# Antibody Fv design against a bacterial RelE/StbE family addiction module toxin

Target toxin: MVKINWTPQSKNDLIAIADFIAQNSVKYARIQVQRIRERVRQLATFPNSGRIVPELNIPRIREVILGNYRIIYITATDERIDILTIHHSAKLLDI

Starting Fv, numbered sequentially along each chain: VH: QVQLQESGPGLVKPSQTLSLTCSFSGFSLNTIGSLVGWIRQPSGKGLEWLAHIYASDSKSYNPSLKSRLTISKDTSKNQVSLKITSVTAADTAVYFCAHLNLLKFFGGYWGQGTLVTVSS VL: DIQMTQSTSSLSASVGDRVTITCRASQSISNFLNWYQQKPGKAVKLLIYYASNLQSGVPSRFSGSGSGTDYTLTISSLQQEDFATYFCQQLDSQPFTFGQGTKLEIK

Co-folded model of the target and the binder:
Amino acid sequence: MVKINWTPQSKNDLIAIADFIAQNSVKYARIQVQRIRERVRQLATFPNSGRIVPELNIPRIREVILGNYRIIYITATDERIDILTIHHSAKLLDI
Amino acid sequence: QVQLQESGPGLVKPSQTLSLTCSFSGFSLNTIGSLVGWIRQPSGKGLEWLAHIYASDSKSYNPSLKSRLTISKDTSKNQVSLKITSVTAADTAVYFCAHLNLLKFFGGYWGQGTLVTVSS
Amino acid sequence: DIQMTQSTSSLSASVGDRVTITCRASQSISNFLNWYQQKPGKAVKLLIYYASNLQSGVPSRFSGSGSGTDYTLTISSLQQEDFATYFCQQLDSQPFTFGQGTKLEIK
Repeated sequence: MVKINWTPQSKNDLIAIADFIAQNSVKYARIQVQRIRERVRQLATFPNSGRIVPELNIPRIREVILGNYRIIYITATDERIDILTIHHSAKLLDI
Repeated sequence: QVQLQESGPGLVKPSQTLSLTCSFSGFSLNTIGSLVGWIRQPSGKGLEWLAHIYASDSKSYNPSLKSRLTISKDTSKNQVSLKITSVTAADTAVYFCAHLNLLKFFGGYWGQGTLVTVSS
Repeated sequence: DIQMTQSTSSLSASVGDRVTITCRASQSISNFLNWYQQKPGKAVKLLIYYASNLQSGVPSRFSGSGSGTDYTLTISSLQQEDFATYFCQQLDSQPFTFGQGTKLEIK
């Protein structure tokens, strides 16, 4: 299993997602945060399970899709992945 | 130990701006689900949630008062501030700040409150 | 806005009584509800969070129950120090509104 590192950007993205959803439903904010964390946790076992980000086409930069969110990560070393950002699919990806 | 303390002017004249500060310790506002909010209670009346601010700087205001409220934070000072413009006698109340975490625990920590009187 | 209704504004009881205070939400709040105790000149005290969880340091005679729109606070054997005003608050949707309060008075 590889180590999961949450970058400062990705931690702030998760906080912002939770805060945004909680404006309308605390219940869904809790559920969505749990779903995102669980999907990221699975990457420890399957680090190459995400697809290459089509906008970037860089083999080590991958994503998994969860509802309207793109969880973008890099296979930083053979032993570690870094979660780079969690992006809402309705927004243009800013490289 | 979580502590919150309100400070305010005590007395404010009608039409002026009421400014309140919540100073806190024992928790970080930069934690997922964390917020600080403001509540008021007129004498002999119920509690009214006014506004709150999240770690992300996202803000929520009571819709009935939204045009008169501004909430802000200064994370370096562990402070959250509320301004209420164009005050009237109806704004006379005890004002509380409170900390909640919506994702870990719903346990709320409240300050002791500060009385603000709007009078000529 | 979600309205929280405490239909009883004042309730008289004696020491040793079992007391139940109710709170109704205008829509389902999925157990995102707190109960508070307020005494004159004292800080507001959290009793119960997430409908049924006892806050640390609160006596076990306090309990919370309910689901959906209907919630209750129960004091199993009323003590002298329990005469106070009790509020519910919903935490499901902003603004996080309160019930009007139920004042518990000595009989």

Every structure and every gain, loss or lack of change described here was computed rather than measured.

## Trial 1: heavy-chain G107Y

Heavy-chain G107Y was predicted to be strongly deleterious. This CDR-H3 glycine had no stable target contact, yet with tyrosine the complex could not be modelled reliably. The loop may need glycine's small size or flexibility. The starting design remained the incumbent.

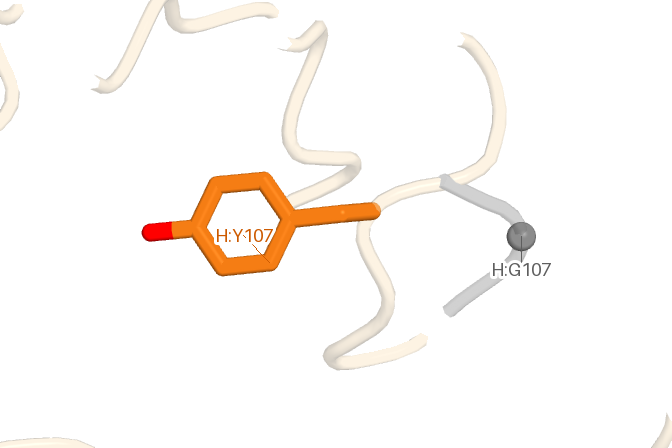
Heavy-chain G107Y is overlaid on the incumbent's pose, old side chain gray and new orange, with no target residue (blue elsewhere) close enough to draw. Here and below, any dashes link polar atoms that lie close in one sampled model; the discussion ignores those that don't recur across predictions.

## Trial 2: heavy-chain A55S

In CDR-H2, heavy-chain A55S was predicted to be deleterious and was dropped. Alanine only grazed target I15 and D19, and the serine variant had no dependable binding mode. Such light contacts did not explain the loss.

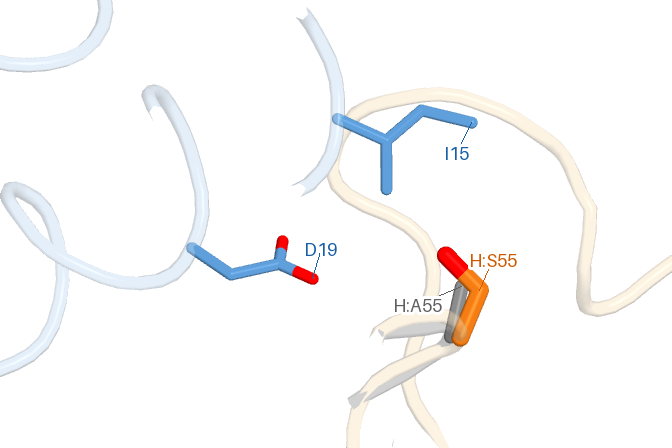
Heavy-chain A55S is shown with target I15 and D19.

## Trial 3: light-chain Q94Y

A strongly deleterious prediction ruled out light-chain Q94Y. The CDR-L3 glutamine had hydrogen-bonded to the backbone of target A22 and rested against Q23. Tyrosine left the Fv's placement uncertain, perhaps because a rigid ring fitted poorly against the helix.

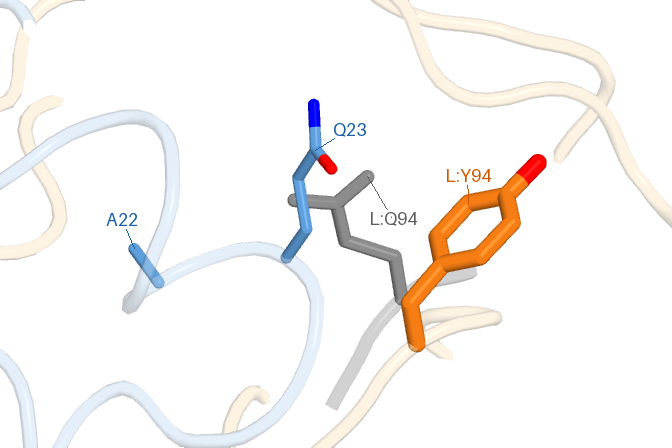
Light-chain Q94Y is shown with target A22 and Q23.

## Trial 4: heavy-chain K104G

Heavy-chain K104G was predicted to be strongly deleterious and was discarded. The lysine had only brushed target R30, but no convincing complex emerged with glycine. Added flexibility may have unsettled CDR-H3, where neighbouring residues held that arginine.

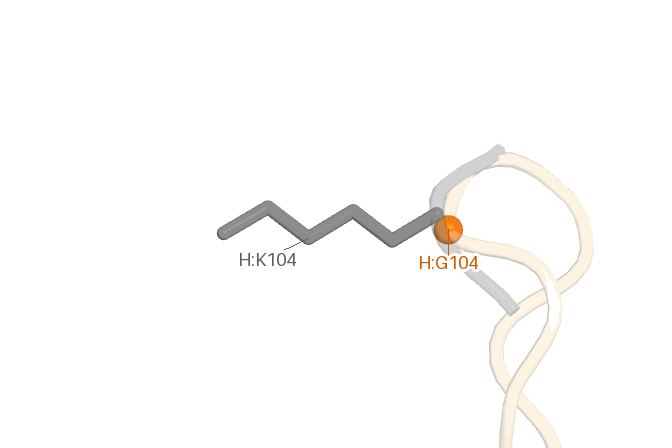
Heavy-chain K104G is shown with no target residue near enough to draw.

## Trial 5: heavy-chain K104D/light-chain F32Y

Together, heavy-chain K104D/light-chain F32Y were predicted to be strongly beneficial, giving a new incumbent. In CDR-L1, tyrosine kept phenylalanine's packing against target V26, K27 and R30 and added a hydrogen bond to R30, plausibly through its hydroxyl. The aspartate made no lasting target contact, although replacing lysine may have eased repulsion near target R30. Neither mutation was tested alone, so the credit could not be divided.

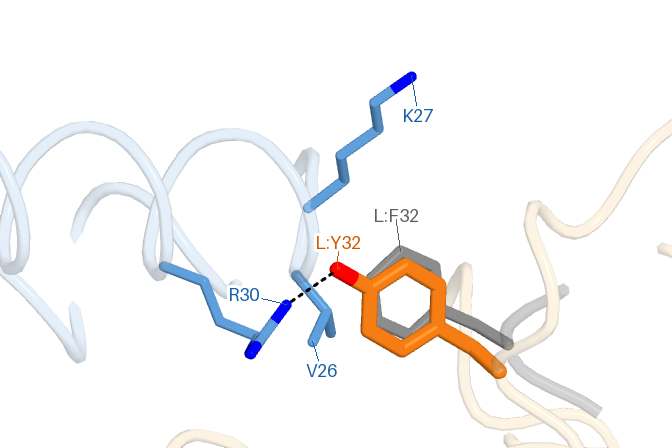
Light-chain F32Y is shown with target V26, K27 and R30.

## Trial 6: heavy-chain G33L

Heavy-chain G33L was predicted to be strongly beneficial and was carried forward. Where the CDR-H1 glycine had skimmed target D19, leucine packed against A18 and A29 and formed a backbone hydrogen bond to D19. The small target alanines probably left a hydrophobic space that leucine could fill.

Elsewhere, heavy-chain S58 gained a hydrogen bond to target Q23, while heavy-chain I32 and Y54 lost their packing against target A18 and A22, respectively.

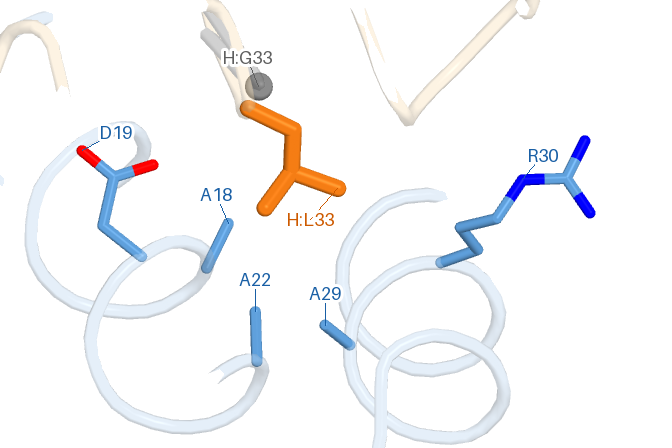
Heavy-chain G33L is shown with target A18, D19, A22, A29 and R30.

## Trial 7: heavy-chain I32V/K59L

The prediction for heavy-chain I32V/K59L was neutral, so the incumbent stood. In CDR-H1, valine covered the same hydrophobic patch as isoleucine: target L14, I15 and V33. In CDR-H2, position 59 kept its backbone hydrogen bond to target Q23, which evidently did not require lysine. Heavy-chain S58 traded its bond to target Q23 for packing against D19.

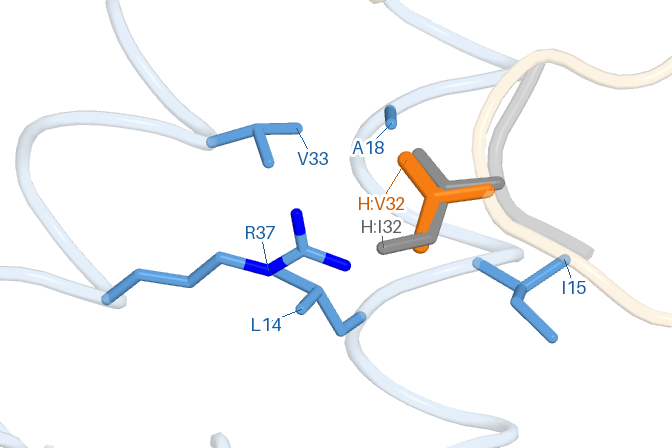
Heavy-chain I32V is shown with target L14, I15, A18, V33 and R37.

## Trial 8: heavy-chain Y54H

Heavy-chain Y54H was predicted to be strongly deleterious and was rejected. The CDR-H2 tyrosine had lain against target D19, and the histidine variant could not be placed with confidence. A smaller, more polar ring may have been unable to maintain that packing.

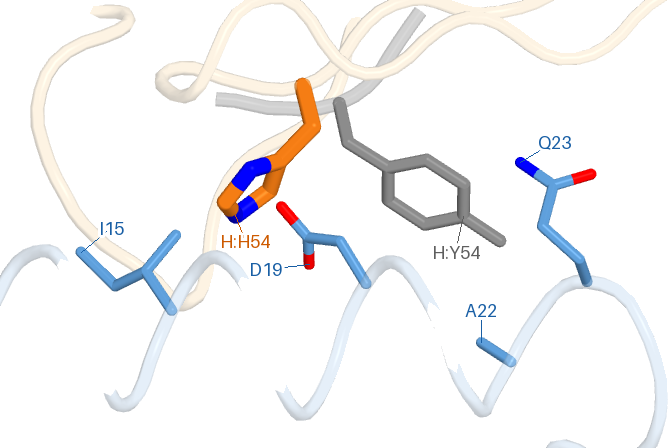
Heavy-chain Y54H is overlaid on the incumbent's pose beside target I15, D19, A22 and Q23.

## Trial 9: heavy-chain T31M

In CDR-H1, heavy-chain T31M was predicted to be neutral and was not kept. Both residues made only glancing contact with target I15, so the longer hydrophobic side chain found no extra packing.

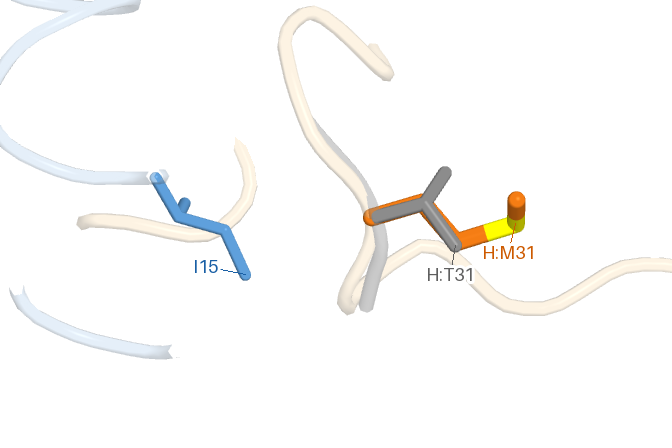
Heavy-chain T31M is shown with target I15.

## Trial 10: light-chain Q94A

Light-chain Q94A had a neutral predicted effect, leaving the incumbent in place. By this stage glutamine both hydrogen-bonded to and packed against target Q23, whereas alanine made no persistent contact. Those interactions appeared dispensable, suggesting that light-chain Q94Y had suffered from added bulk more than from losing glutamine.

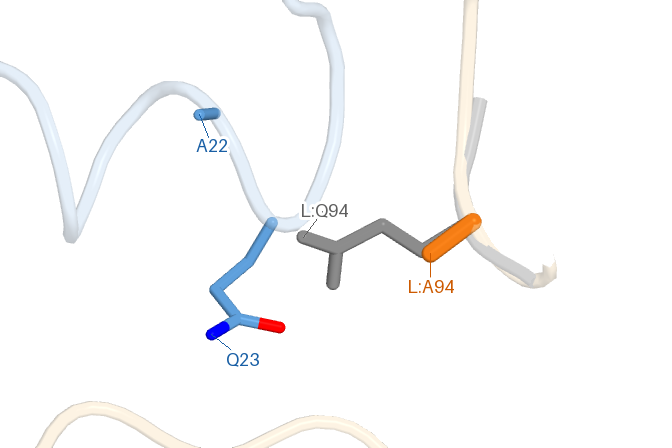
Light-chain Q94A is shown with target A22 and Q23.

## Trial 11: heavy-chain Y54D/light-chain Q94W

The pair heavy-chain Y54D/light-chain Q94W was predicted to be strongly deleterious and was dropped. The original residues had contacted target D19 and Q23, respectively, and the variant gave no reliable complex. Aspartate may have repelled target D19, and tryptophan may have crowded the helix. Both readings fitted earlier trials, but neither was isolated.

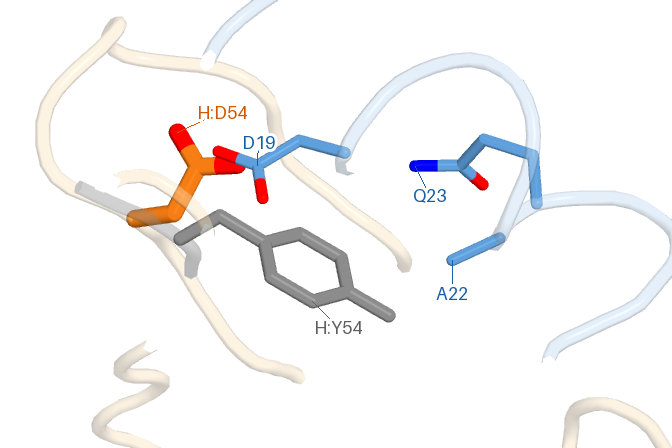
Heavy-chain Y54D is overlaid on the incumbent's pose beside target D19, A22 and Q23.

## Trial 12: heavy-chain L102S/light-chain L91W

Heavy-chain L102S/light-chain L91W was predicted to be strongly deleterious, and the incumbent stayed. In CDR-H3, serine kept the backbone hydrogen bond to target R30 but lost leucine's packing against V26. In CDR-L3, tryptophan packed against target V26, which its predecessor had scarcely reached.

Heavy-chain L103 also lost its backbone hydrogen bond and packing with target R30, and light-chain Q94 moved its hydrogen bond from target Q23 to the A22 backbone. The looser hold on R30 may have outweighed the new contact, though either mutation could have caused it.

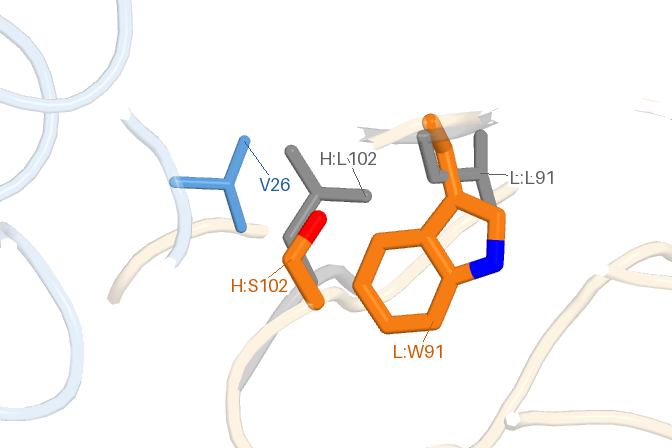
Heavy-chain L102S/light-chain L91W is shown with target V26.

## Trial 13: heavy-chain F105Y/light-chain D92Y

For heavy-chain F105Y/light-chain D92Y, the prediction was deleterious, and neither was retained. The CDR-H3 tyrosine lost phenylalanine's packing against target R30, although heavy-chain F106 picked up that contact. The CDR-L3 tyrosine leaned on target K27, where aspartate had only grazed S25 and V26. Light-chain Q94 again switched its hydrogen bond from target Q23 to the A22 backbone. These mixed changes pointed to no single cause.

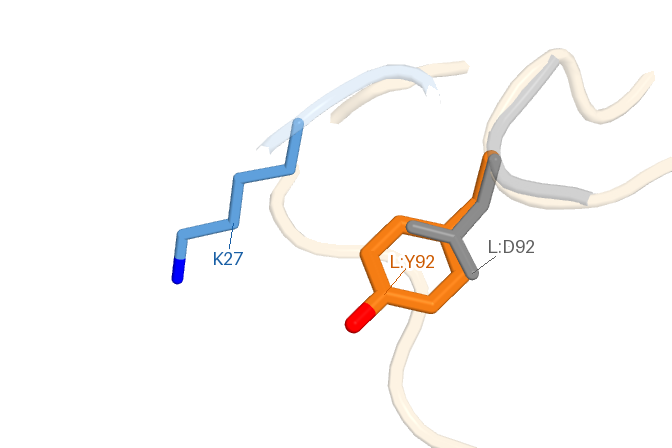
Light-chain D92Y is shown with target K27.

## Trial 14: heavy-chain L33Y/light-chain Y50F

Heavy-chain L33Y/light-chain Y50F was predicted to be strongly deleterious and was set aside. Leucine had fitted against target A18 and A29, while the CDR-L2 tyrosine had only brushed R30. The variant had no well-defined binding mode. An aromatic ring may have overfilled the space by the alanines, but a cost from losing the light-chain hydroxyl could not be excluded.

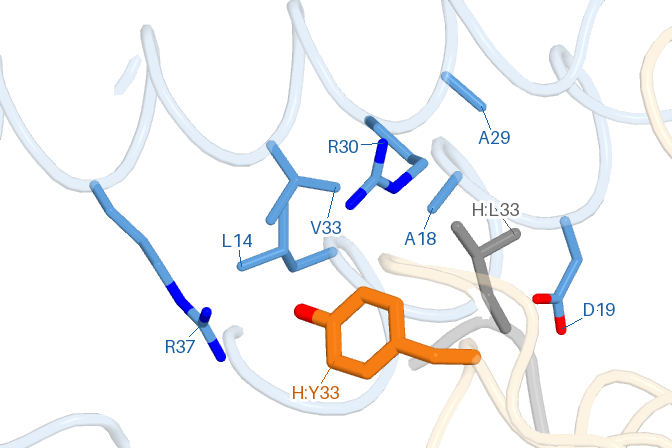
Heavy-chain L33Y is overlaid on the incumbent's pose among target L14, A18, D19, A29, R30, V33 and R37.

## Trial 15: heavy-chain F105L

Heavy-chain F105L was predicted to be neutral and did not displace the incumbent. Leucine preserved the packing against target R30, although heavy-chain L103 lost its own. An aliphatic side chain apparently served as well as a ring here.

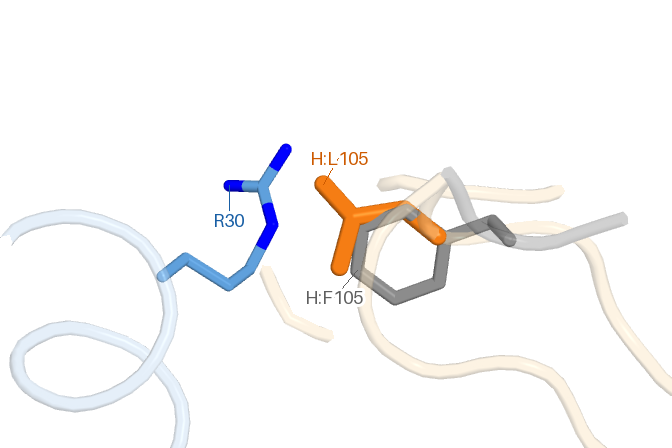
Heavy-chain F105L is shown with target R30.

## Trial 16: light-chain S30E

In CDR-L1, light-chain S30E was predicted to be neutral and was not adopted. Serine had hardly reached target K27, whereas glutamate packed against it and formed a salt bridge. The cost of stripping water from the charges may have cancelled the attraction.

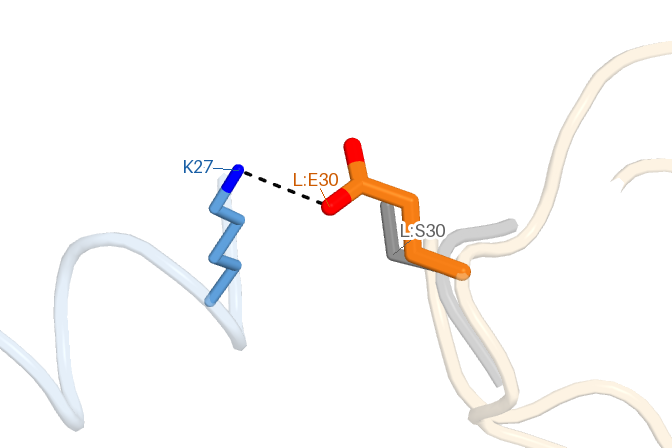
Light-chain S30E is shown with target K27.

## Final design: heavy-chain G33L/K104D and light-chain F32Y

The best design was the incumbent from trial 6. Together, its mutations were predicted to be strongly beneficial relative to the start, and its interface was modelled with confidence.

Final Fv: VH: QVQLQESGPGLVKPSQTLSLTCSFSGFSLNTILSLVGWIRQPSGKGLEWLAHIYASDSKSYNPSLKSRLTISKDTSKNQVSLKITSVTAADTAVYFCAHLNLLDFFGGYWGQGTLVTVSS VL: DIQMTQSTSSLSASVGDRVTITCRASQSISNYLNWYQQKPGKAVKLLIYYASNLQSGVPSRFSGSGSGTDYTLTISSLQQEDFATYFCQQLDSQPFTFGQGTKLEIK

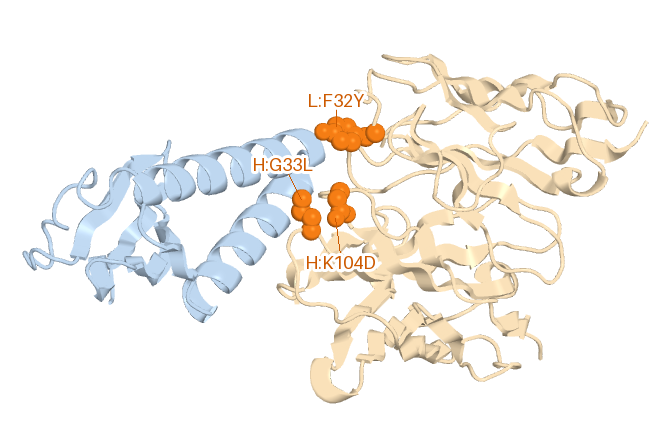
The whole final complex is shown with the target pale blue, the binder pale orange and side chains that differ from the start as orange spheres.

## What the predictions favored

The predictions favored aliphatic side chains on the target's hydrophobic helical surface. Heavy-chain I32 covered target L14, I15 and V33, and valine appeared to serve there too. Leucine at heavy-chain position 33, against target A18 and A29, gave the only gain traced to a single mutation. Heavy-chain L102 and light-chain F96 covered target V26.

Around target R30, they favored packing combined with hydrogen bonds. Heavy-chain L102 and L103 supplied backbone bonds, heavy-chain position 105 accepted phenylalanine or leucine, and light-chain Y32 offered a ring and a hydrogen bond, though its benefit was seen only alongside heavy-chain K104D. At target D19, the favored arrangement had heavy-chain Y54 for packing and the small, polar S56 for hydrogen bonding. Heavy-chain S58 and the K59 backbone bonded to target Q23.

The predictions argued against large aromatics at light-chain position 94, heavy-chain position 107 and, less certainly, heavy-chain position 33. They also disfavored replacing heavy-chain Y54, as well as heavy-chain A55S and K104G, even though those last two positions had little target contact. Extra reach or charge at the rim, as in heavy-chain T31M and light-chain S30E, brought no predicted advantage.